The target is a ParB/Sulfiredoxin domain-containing protein from Planctomycetota, and the sequence shown may be a single domain of it. Its binding site spans strands, loops and helices, mixing hydrophobic patches with charged and polar side chains. The binder is an 83-residue miniprotein. All structures and binding outcomes below come from computation, not experiment.

Target sequence: MAGPIVVRVDPRALHLPTTRPEGADPAKLQRQIARFGRSSDGMPEIQETRGSDGHFMINDGVTRATRIAKLAPGDDVPAIIIAQSRHPVGMLRTIQEKLP

Starting binder: MSRRARRRARRKIARQARKVVREALRRYGPRLAAKLRRFGEKLVGEGEFYSDLSDEEIAEFLRRHVRRTARIDRESPEYFDDS

Backbone model:
């Protein structure tokens, strides 16, 4: 398999991991908003897992995804697929569903 | 997934995470190693989604995460708000 491929994704559609079912930590989110606003310049790639249903679950980057989804809806974010699962992930809540 | 299968997946991830964290401690010091240990713990909690990955595949994506984490720490540490 080729090396990591960075893709652009709509953060609103990404599914939350089971370890973060309520979405972003409010304090971390407010600190990122204060520092970066709605800008994704230099933002590290969201790490994601592709489920068998073609949906994506976030492994790392829930706060980054939430910030852009909240402040710049419609903007894409950079992401990399770090794993593929034979299980679906679409039953998990999305970033959009848990926006503060 | 069965209880047995979940335990196997979690053990496999935990084993590889421990190896990678030890390497990160030696190479990058205790602060980055702690961040990587926490990432490994998250992956263990999500182990059912990784049950089909080999030990090698898990190790490789953990090593990629280490390199990425070290780069971010150098260049954009504000994204590591752990306080």

In the starting model, the binder's second helix lies against target T18, M57, N59 and the stretch from S85 to V89. Its third helix crosses target P44, E45, Q47 and I82, and its tail reaches target K28, Q32 and F36. Each mutant carries one swap in the binder and is compared with the baseline, the best design up to that point.

## Mutant 1: S51D

Binder S51, in the loop after the second helix, only grazes target R86 and H87. Against the baseline, the S51D variant loses heavily on predicted affinity. No reliable binding pose emerges. Aspartate might seem a good partner for the nearby arginine, but its charge or backbone preferences may disturb the loop.

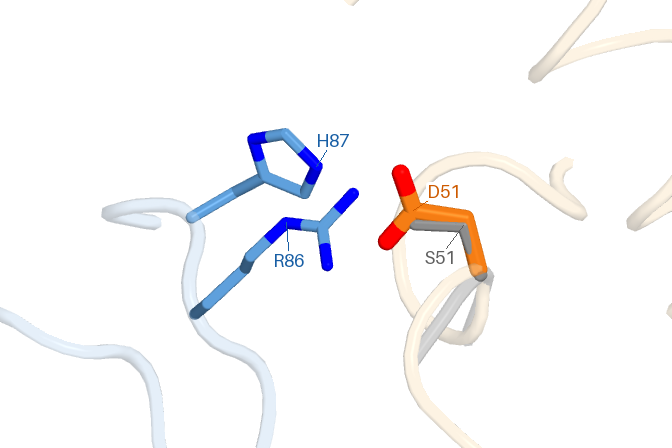
S51D overlaid on the baseline's pose near target R86 and H87, with the old side chain gray, the new one orange and target residues blue. In every panel, a dashed line is a polar contact in that particular model; the text follows the consensus of the predictions, so the two can differ.

## Mutant 2: D81E

Binder D81, in the tail, rests against target K28. With D81E applied, predicted binding is greatly reduced, and the complex cannot be modelled with confidence. The charge is unchanged, so the added length may be responsible, although the contacts do not show how.

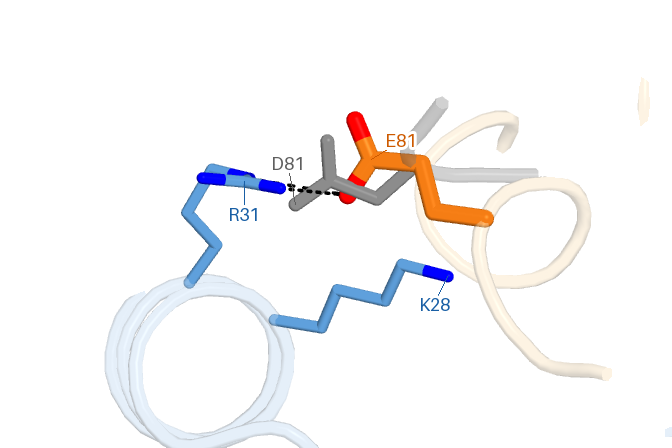
D81E with target K28 and R31.

## Mutant 3: E46V

Binder E46, in the second helix, lies against target P17 and M57 and hydrogen-bonds to T19. The E46V variant's modelled binding underperforms the baseline. The binder docks differently, with valine against target I81, I82 and A83. A short, branched side chain cannot make the hydrogen bond, which may help hold the original pose.

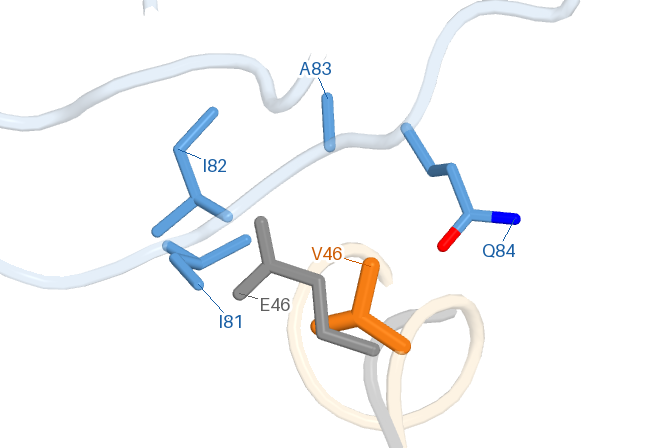
E46V with target I81, I82, A83 and Q84, the baseline binder overlaid on the mutant's pose.

## Mutant 4: E48Q

Binder E48, also in the second helix, forms a backbone hydrogen bond with target H87. E48Q is predicted to be a neutral change and is not kept. Glutamine retains that bond, while binder E46 gains packing and a hydrogen bond with target T18. The charge at position 48 appears dispensable, as suits a contact made through the backbone.

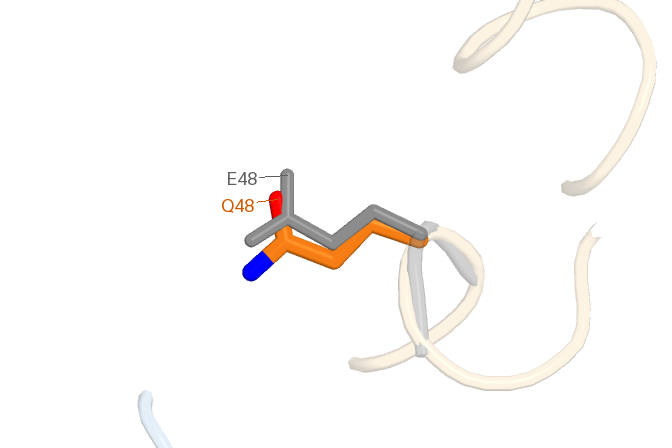
E48Q, with no target residue near enough to be drawn.

## Mutant 5: S51G

This swap removes the side chain of binder S51, which lies at the edge of target R86 and H87. The computed call on S51G is much worse, with no dependable pose. Since both aspartate and glycine do badly, the small, neutral hydroxyl of serine may help shape this loop despite making little target contact.

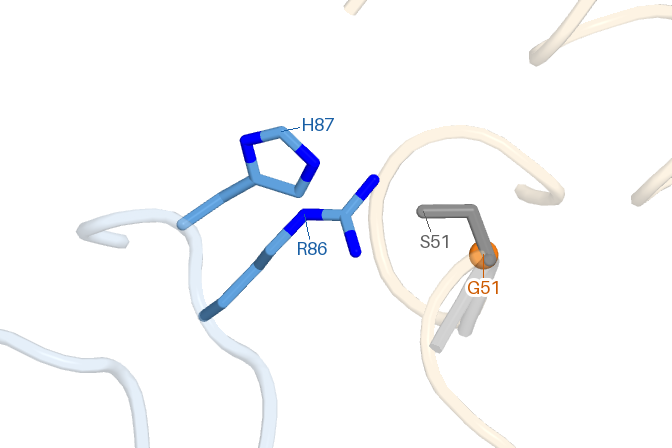
S51G overlaid on the baseline's pose near target R86 and H87.

## Mutant 6: E46S

Serine offers a short polar replacement for binder E46, the partner of target P17, T19 and M57. The predicted interaction between the target and the E46S variant suffers. The pose again differs, with serine touching target I82 and A83 and hydrogen-bonding to the I82 backbone. Taken with valine, this suggests that the position needs glutamate's reach, and perhaps its charge.

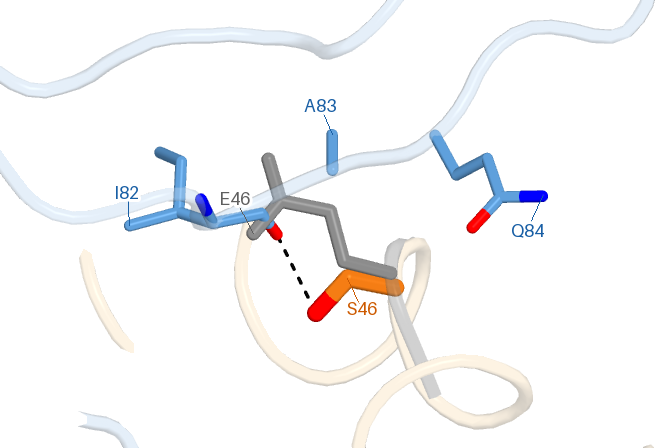
E46S with target I82, A83 and Q84, the baseline binder overlaid on the mutant's pose.

## Mutant 7: I72Y

Binder I72, in the third helix, sits against target P44. Against the baseline, the I72Y variant loses on computed affinity. Its placement on the target is uncertain. The proline offers a small nonpolar surface that probably suits a compact aliphatic side chain better than a long aromatic one.

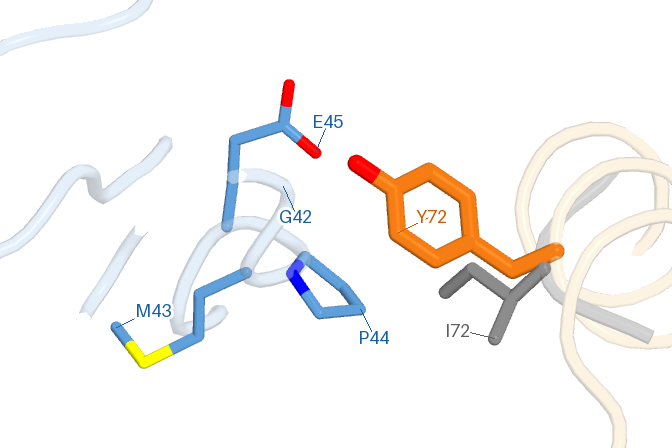
I72Y overlaid on the baseline's pose near target G42, M43, P44 and E45.

## Mutant 8: K42L

Binder K42, in the second helix, forms a salt bridge with target D60. With K42L applied, binding is expected to be sharply reduced, and no convincing pose is found. Leucine cannot pair with the aspartate and puts a hydrophobic group beside a polar surface, either of which could contribute.

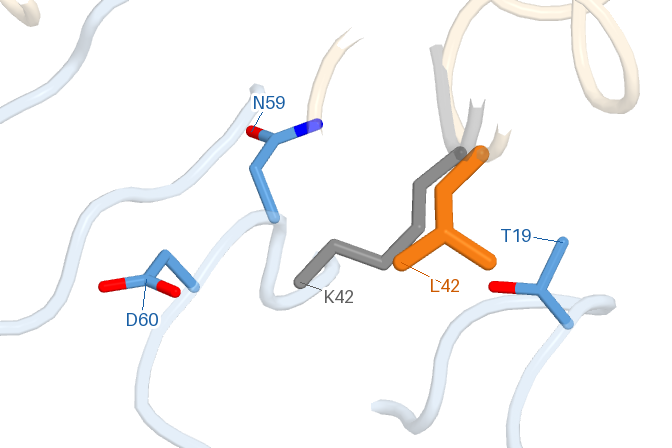
K42L overlaid on the baseline's pose near target T19, N59 and D60.

## Mutant 9: S76K

Binder S76, in the loop after the third helix, just brushes target G42. The S76K variant's predicted binding falls far short of the baseline. The model settles on no trustworthy arrangement. A long, positive side chain may fit poorly so close to the target backbone, with target R35 also nearby.

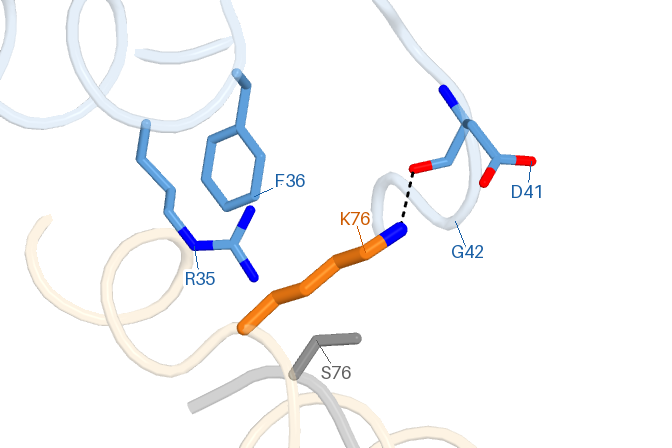
S76K with target R35, F36, D41 and G42.

## Mutant 10: I58L

Binder I58, in the third helix, has no consistent contact with the target. I58L is predicted to bind much better and becomes the baseline.

Leucine makes no lasting target contact either, but the interface changes around it. Binder F61 now meets target N59, binder R64 meets target I82, and binder S76 meets target P44. Binder K42 loses its salt bridge to target D60, and binder Y50 leaves target A83. Leucine generally favors helices more than isoleucine does, and it may improve how this helix sits within the binder and against the target.

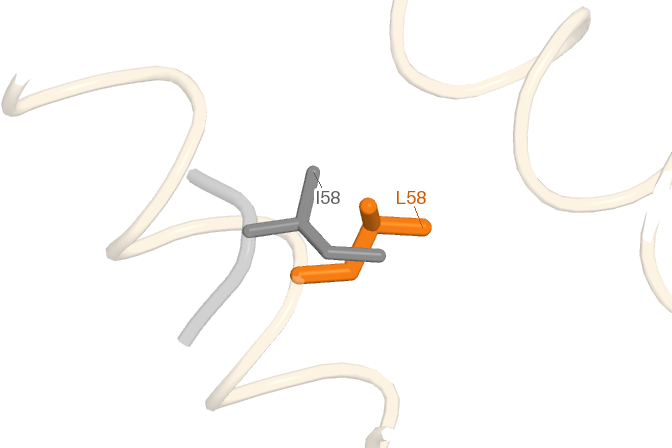
I58L, with no target residue near enough to be drawn.

## Mutant 11: F61Y

Binder F61, about a helical turn further on, lies against target N59, I82 and A83. The computed call on F61Y is much worse. Of these partners, tyrosine keeps only I82. Binder Y50 regains target A83, but binder F49, R64 and R68 lose their packing on target T18, I82 and Q47, respectively. The added hydroxyl probably crowds a tight spot and displaces neighboring contacts.

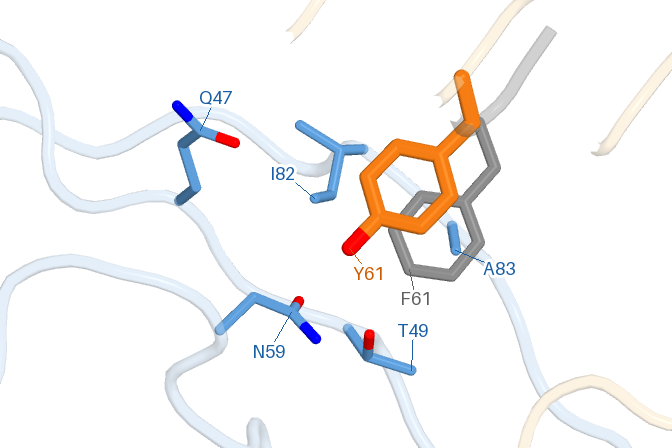
F61Y with target Q47, T49, N59, I82 and A83.

## Mutant 12: F49W

Binder F49, in the second helix, nestles among target T18, M57, H87, V89 and L92 and forms a backbone hydrogen bond with S85. The modelled interaction between the target and the F49W variant suffers badly. No credible pose remains. This largely hydrophobic pocket seems to accommodate a phenyl ring but not the larger indole.

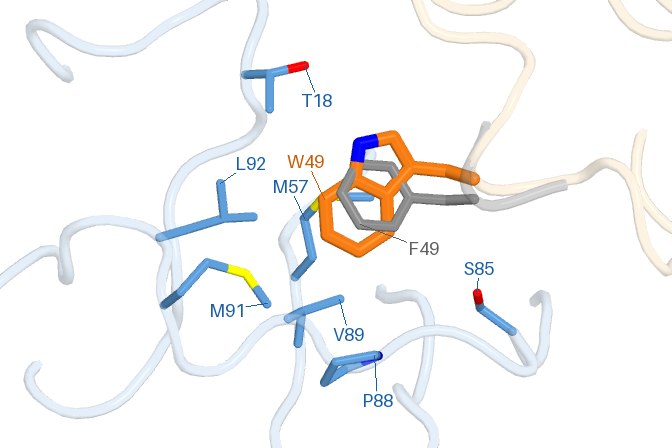
F49W overlaid on the baseline's pose near target T18, M57, S85, V89 and L92.

## Mutant 13: F61M

Methionine replaces the ring of binder F61, which touches target N59, I82 and A83. Against the baseline, the F61M variant wins on predicted affinity, and the swap is carried forward alongside I58L.

Methionine keeps target I82 and A83 but leaves N59. Binder S51 gains a hydrogen bond to target H87, binder S76 gains one to the target G42 backbone, and binder H65 comes against target D60. Together with the tyrosine result, this suggests that a slimmer, flexible hydrophobic side chain lets the surfaces settle together.

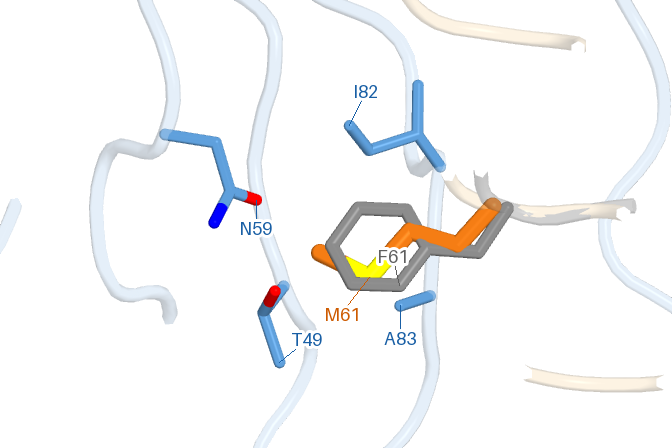
F61M with target T49, N59, I82 and A83.

## Mutant 14: K42R

In this baseline, binder K42 lies near the like charge of target R20. With K42R applied, predicted binding is greatly reduced, and no pose can be assigned reliably. The bulkier guanidinium group may aggravate the repulsion in this particular arrangement.

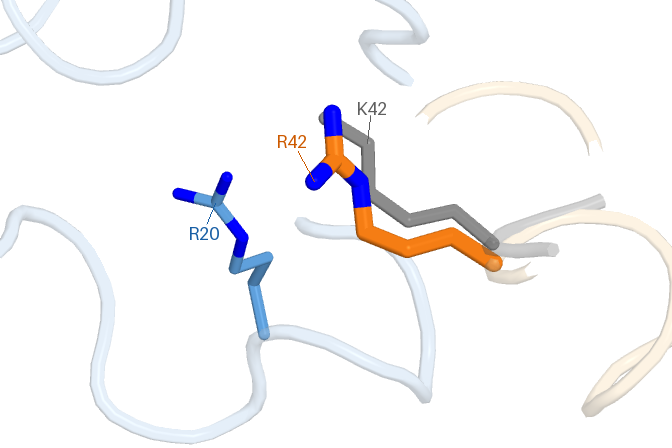
K42R overlaid on the baseline's pose near target R20.

## Mutant 15: L53V

Binder L53, in the loop between the second and third helices, makes only glancing contact with target Q84. The L53V variant's computed binding underperforms the baseline by a wide margin. Valine has no persistent target contact, and the pose shifts. Binder E46 loses its packing on target T19 and binder F49 leaves target T18 and L92, while binder D81 gains a backbone hydrogen bond to target K28. Leucine may brace the loop that positions the second helix.

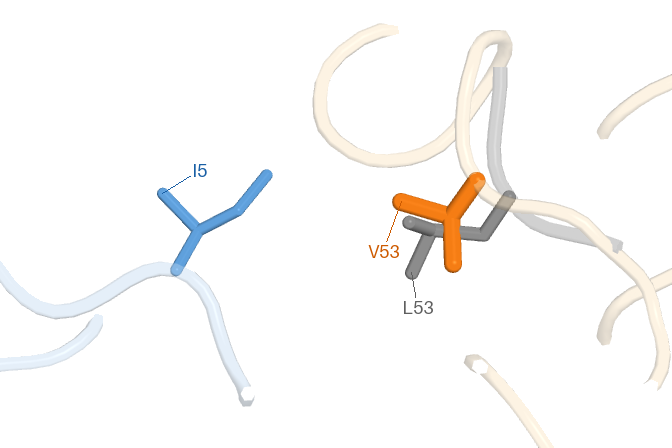
L53V with target I5, the baseline binder overlaid on the mutant's pose.

## Mutant 16: D82V

Binder D82, near the end of the tail, lightly touches target Q32 and T63. D82V is expected to leave binding about the same and is not adopted. Valine lies against target Q32 and F36, with a backbone hydrogen bond to Q32. Binder K42 trades its proximity to target R20 for the D60 salt bridge. Binder E46 gains target M57, and binder F49 gains target H87 but loses L92. Binder S51 loses its bond to target H87. These gains and losses may cancel.

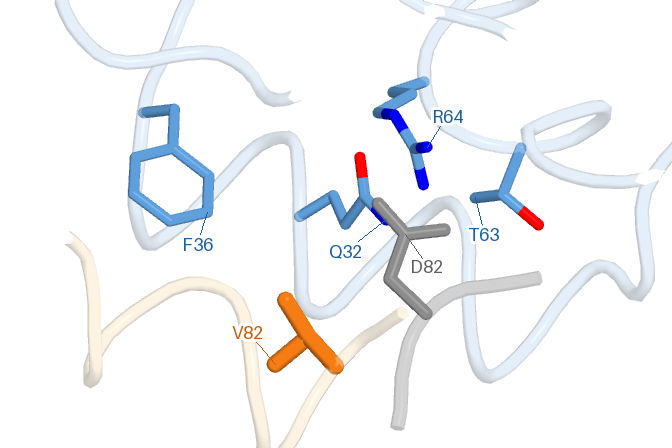
D82V with target Q32, F36, T63 and R64.

## Mutant 17: R68A

Binder R68, in the third helix, forms a salt bridge with target E45 and leans on Q47. The computed call on R68A is better, and the swap joins the baseline. Alanine gives up the salt bridge but still touches target Q47, and binder D52 gains a backbone hydrogen bond to target R86. The ion pair may be worth less than the cost of fitting and immobilizing a long side chain here.

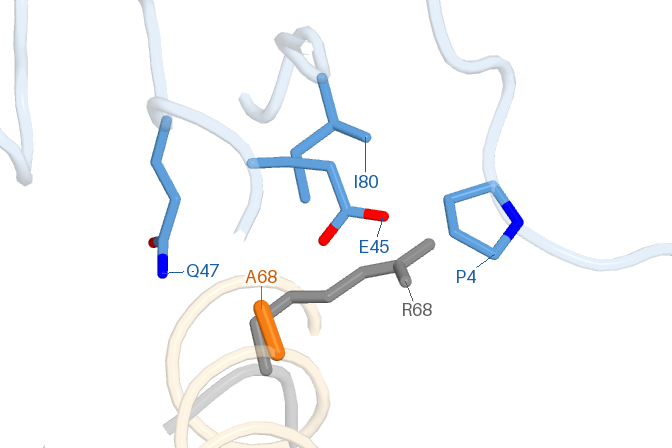
R68A with target P4, E45, Q47 and I80.

## Mutant 18: K42R

The arginine swap returns with R68A in place, where binder K42 only skims target T19 and N59. The predicted interaction between the target and this K42R variant is essentially unaffected, so lysine stays. Arginine forms a salt bridge with target D60, while binder H65 loses its contact with that residue. The contrast with mutant 14 suggests that the effect depends on whether the side chain faces target R20 or D60.

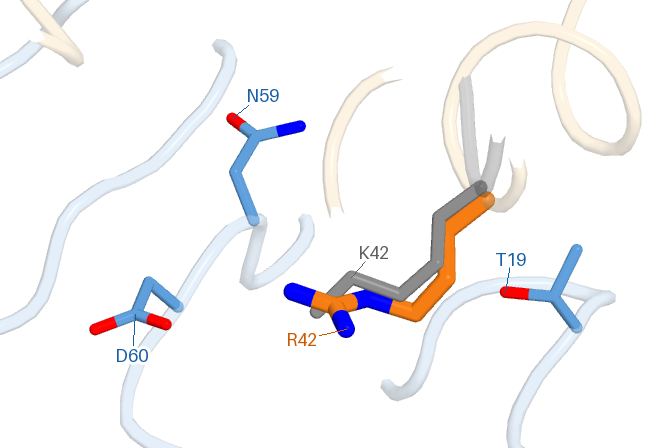
K42R with target T19, N59 and D60.

## Mutant 19: A68G

This swap removes the methyl group that binder A68 rests on target Q47. Against the baseline, the A68G variant ties on predicted affinity, and alanine is retained. Glycine scarcely reaches target Q47, and in the tail, backbone hydrogen bonds from binder D82 to target R64 and from binder S83 to target T63 are lost. Small size appears to matter more at position 68 than the methyl contact does.

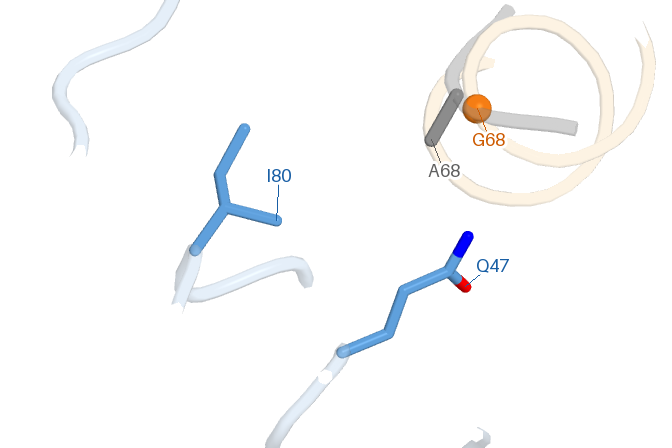
A68G with target Q47 and I80.

## The resulting design

The best design is mutant 17, which combines I58L, F61M and R68A. It is predicted to bind far better than the starting binder, with a confidently modelled interface.

Final binder: MSRRARRRARRKIARQARKVVREALRRYGPRLAAKLRRFGEKLVGEGEFYSDLSDEELAEMLRRHVRATARIDRESPEYFDDS

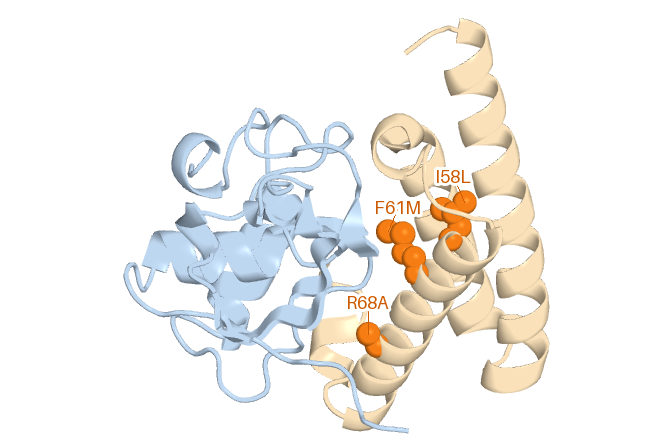
The final complex, with the target pale blue, the binder pale orange and the side chains that differ from the start as orange spheres.

## What the predictions favor

On the binder's second helix, the predictions favor phenylalanine at 49, in the pocket of target T18, M57, V89 and L92, and glutamate at 46, reaching target P17 and T19. Position 48 accepts glutamate or glutamine. Position 42 does best overall with lysine, although its salt bridge is not essential and arginine is tolerated only in one context.

On the third helix, they favor modest bulk: flexible methionine at 61 against target I82 and A83, a small residue at 68 beside target Q47, and isoleucine at 72 on target P44. Binder Y50 and H65 supply hydrogen bonds to the target's strands, and binder E78 and Y79 cover target F36, though none of these is varied here.

Positions with little initial target contact also matter, with leucine preferred at binder 53 and 58 and serine at 51 and 76. The predictions argue against larger aromatics at binder 49, 61 and 72, shorter side chains at 46, leucine at 42, and lengthening D81 to glutamate. Throughout, shape and fit appear to count for more than any single salt bridge.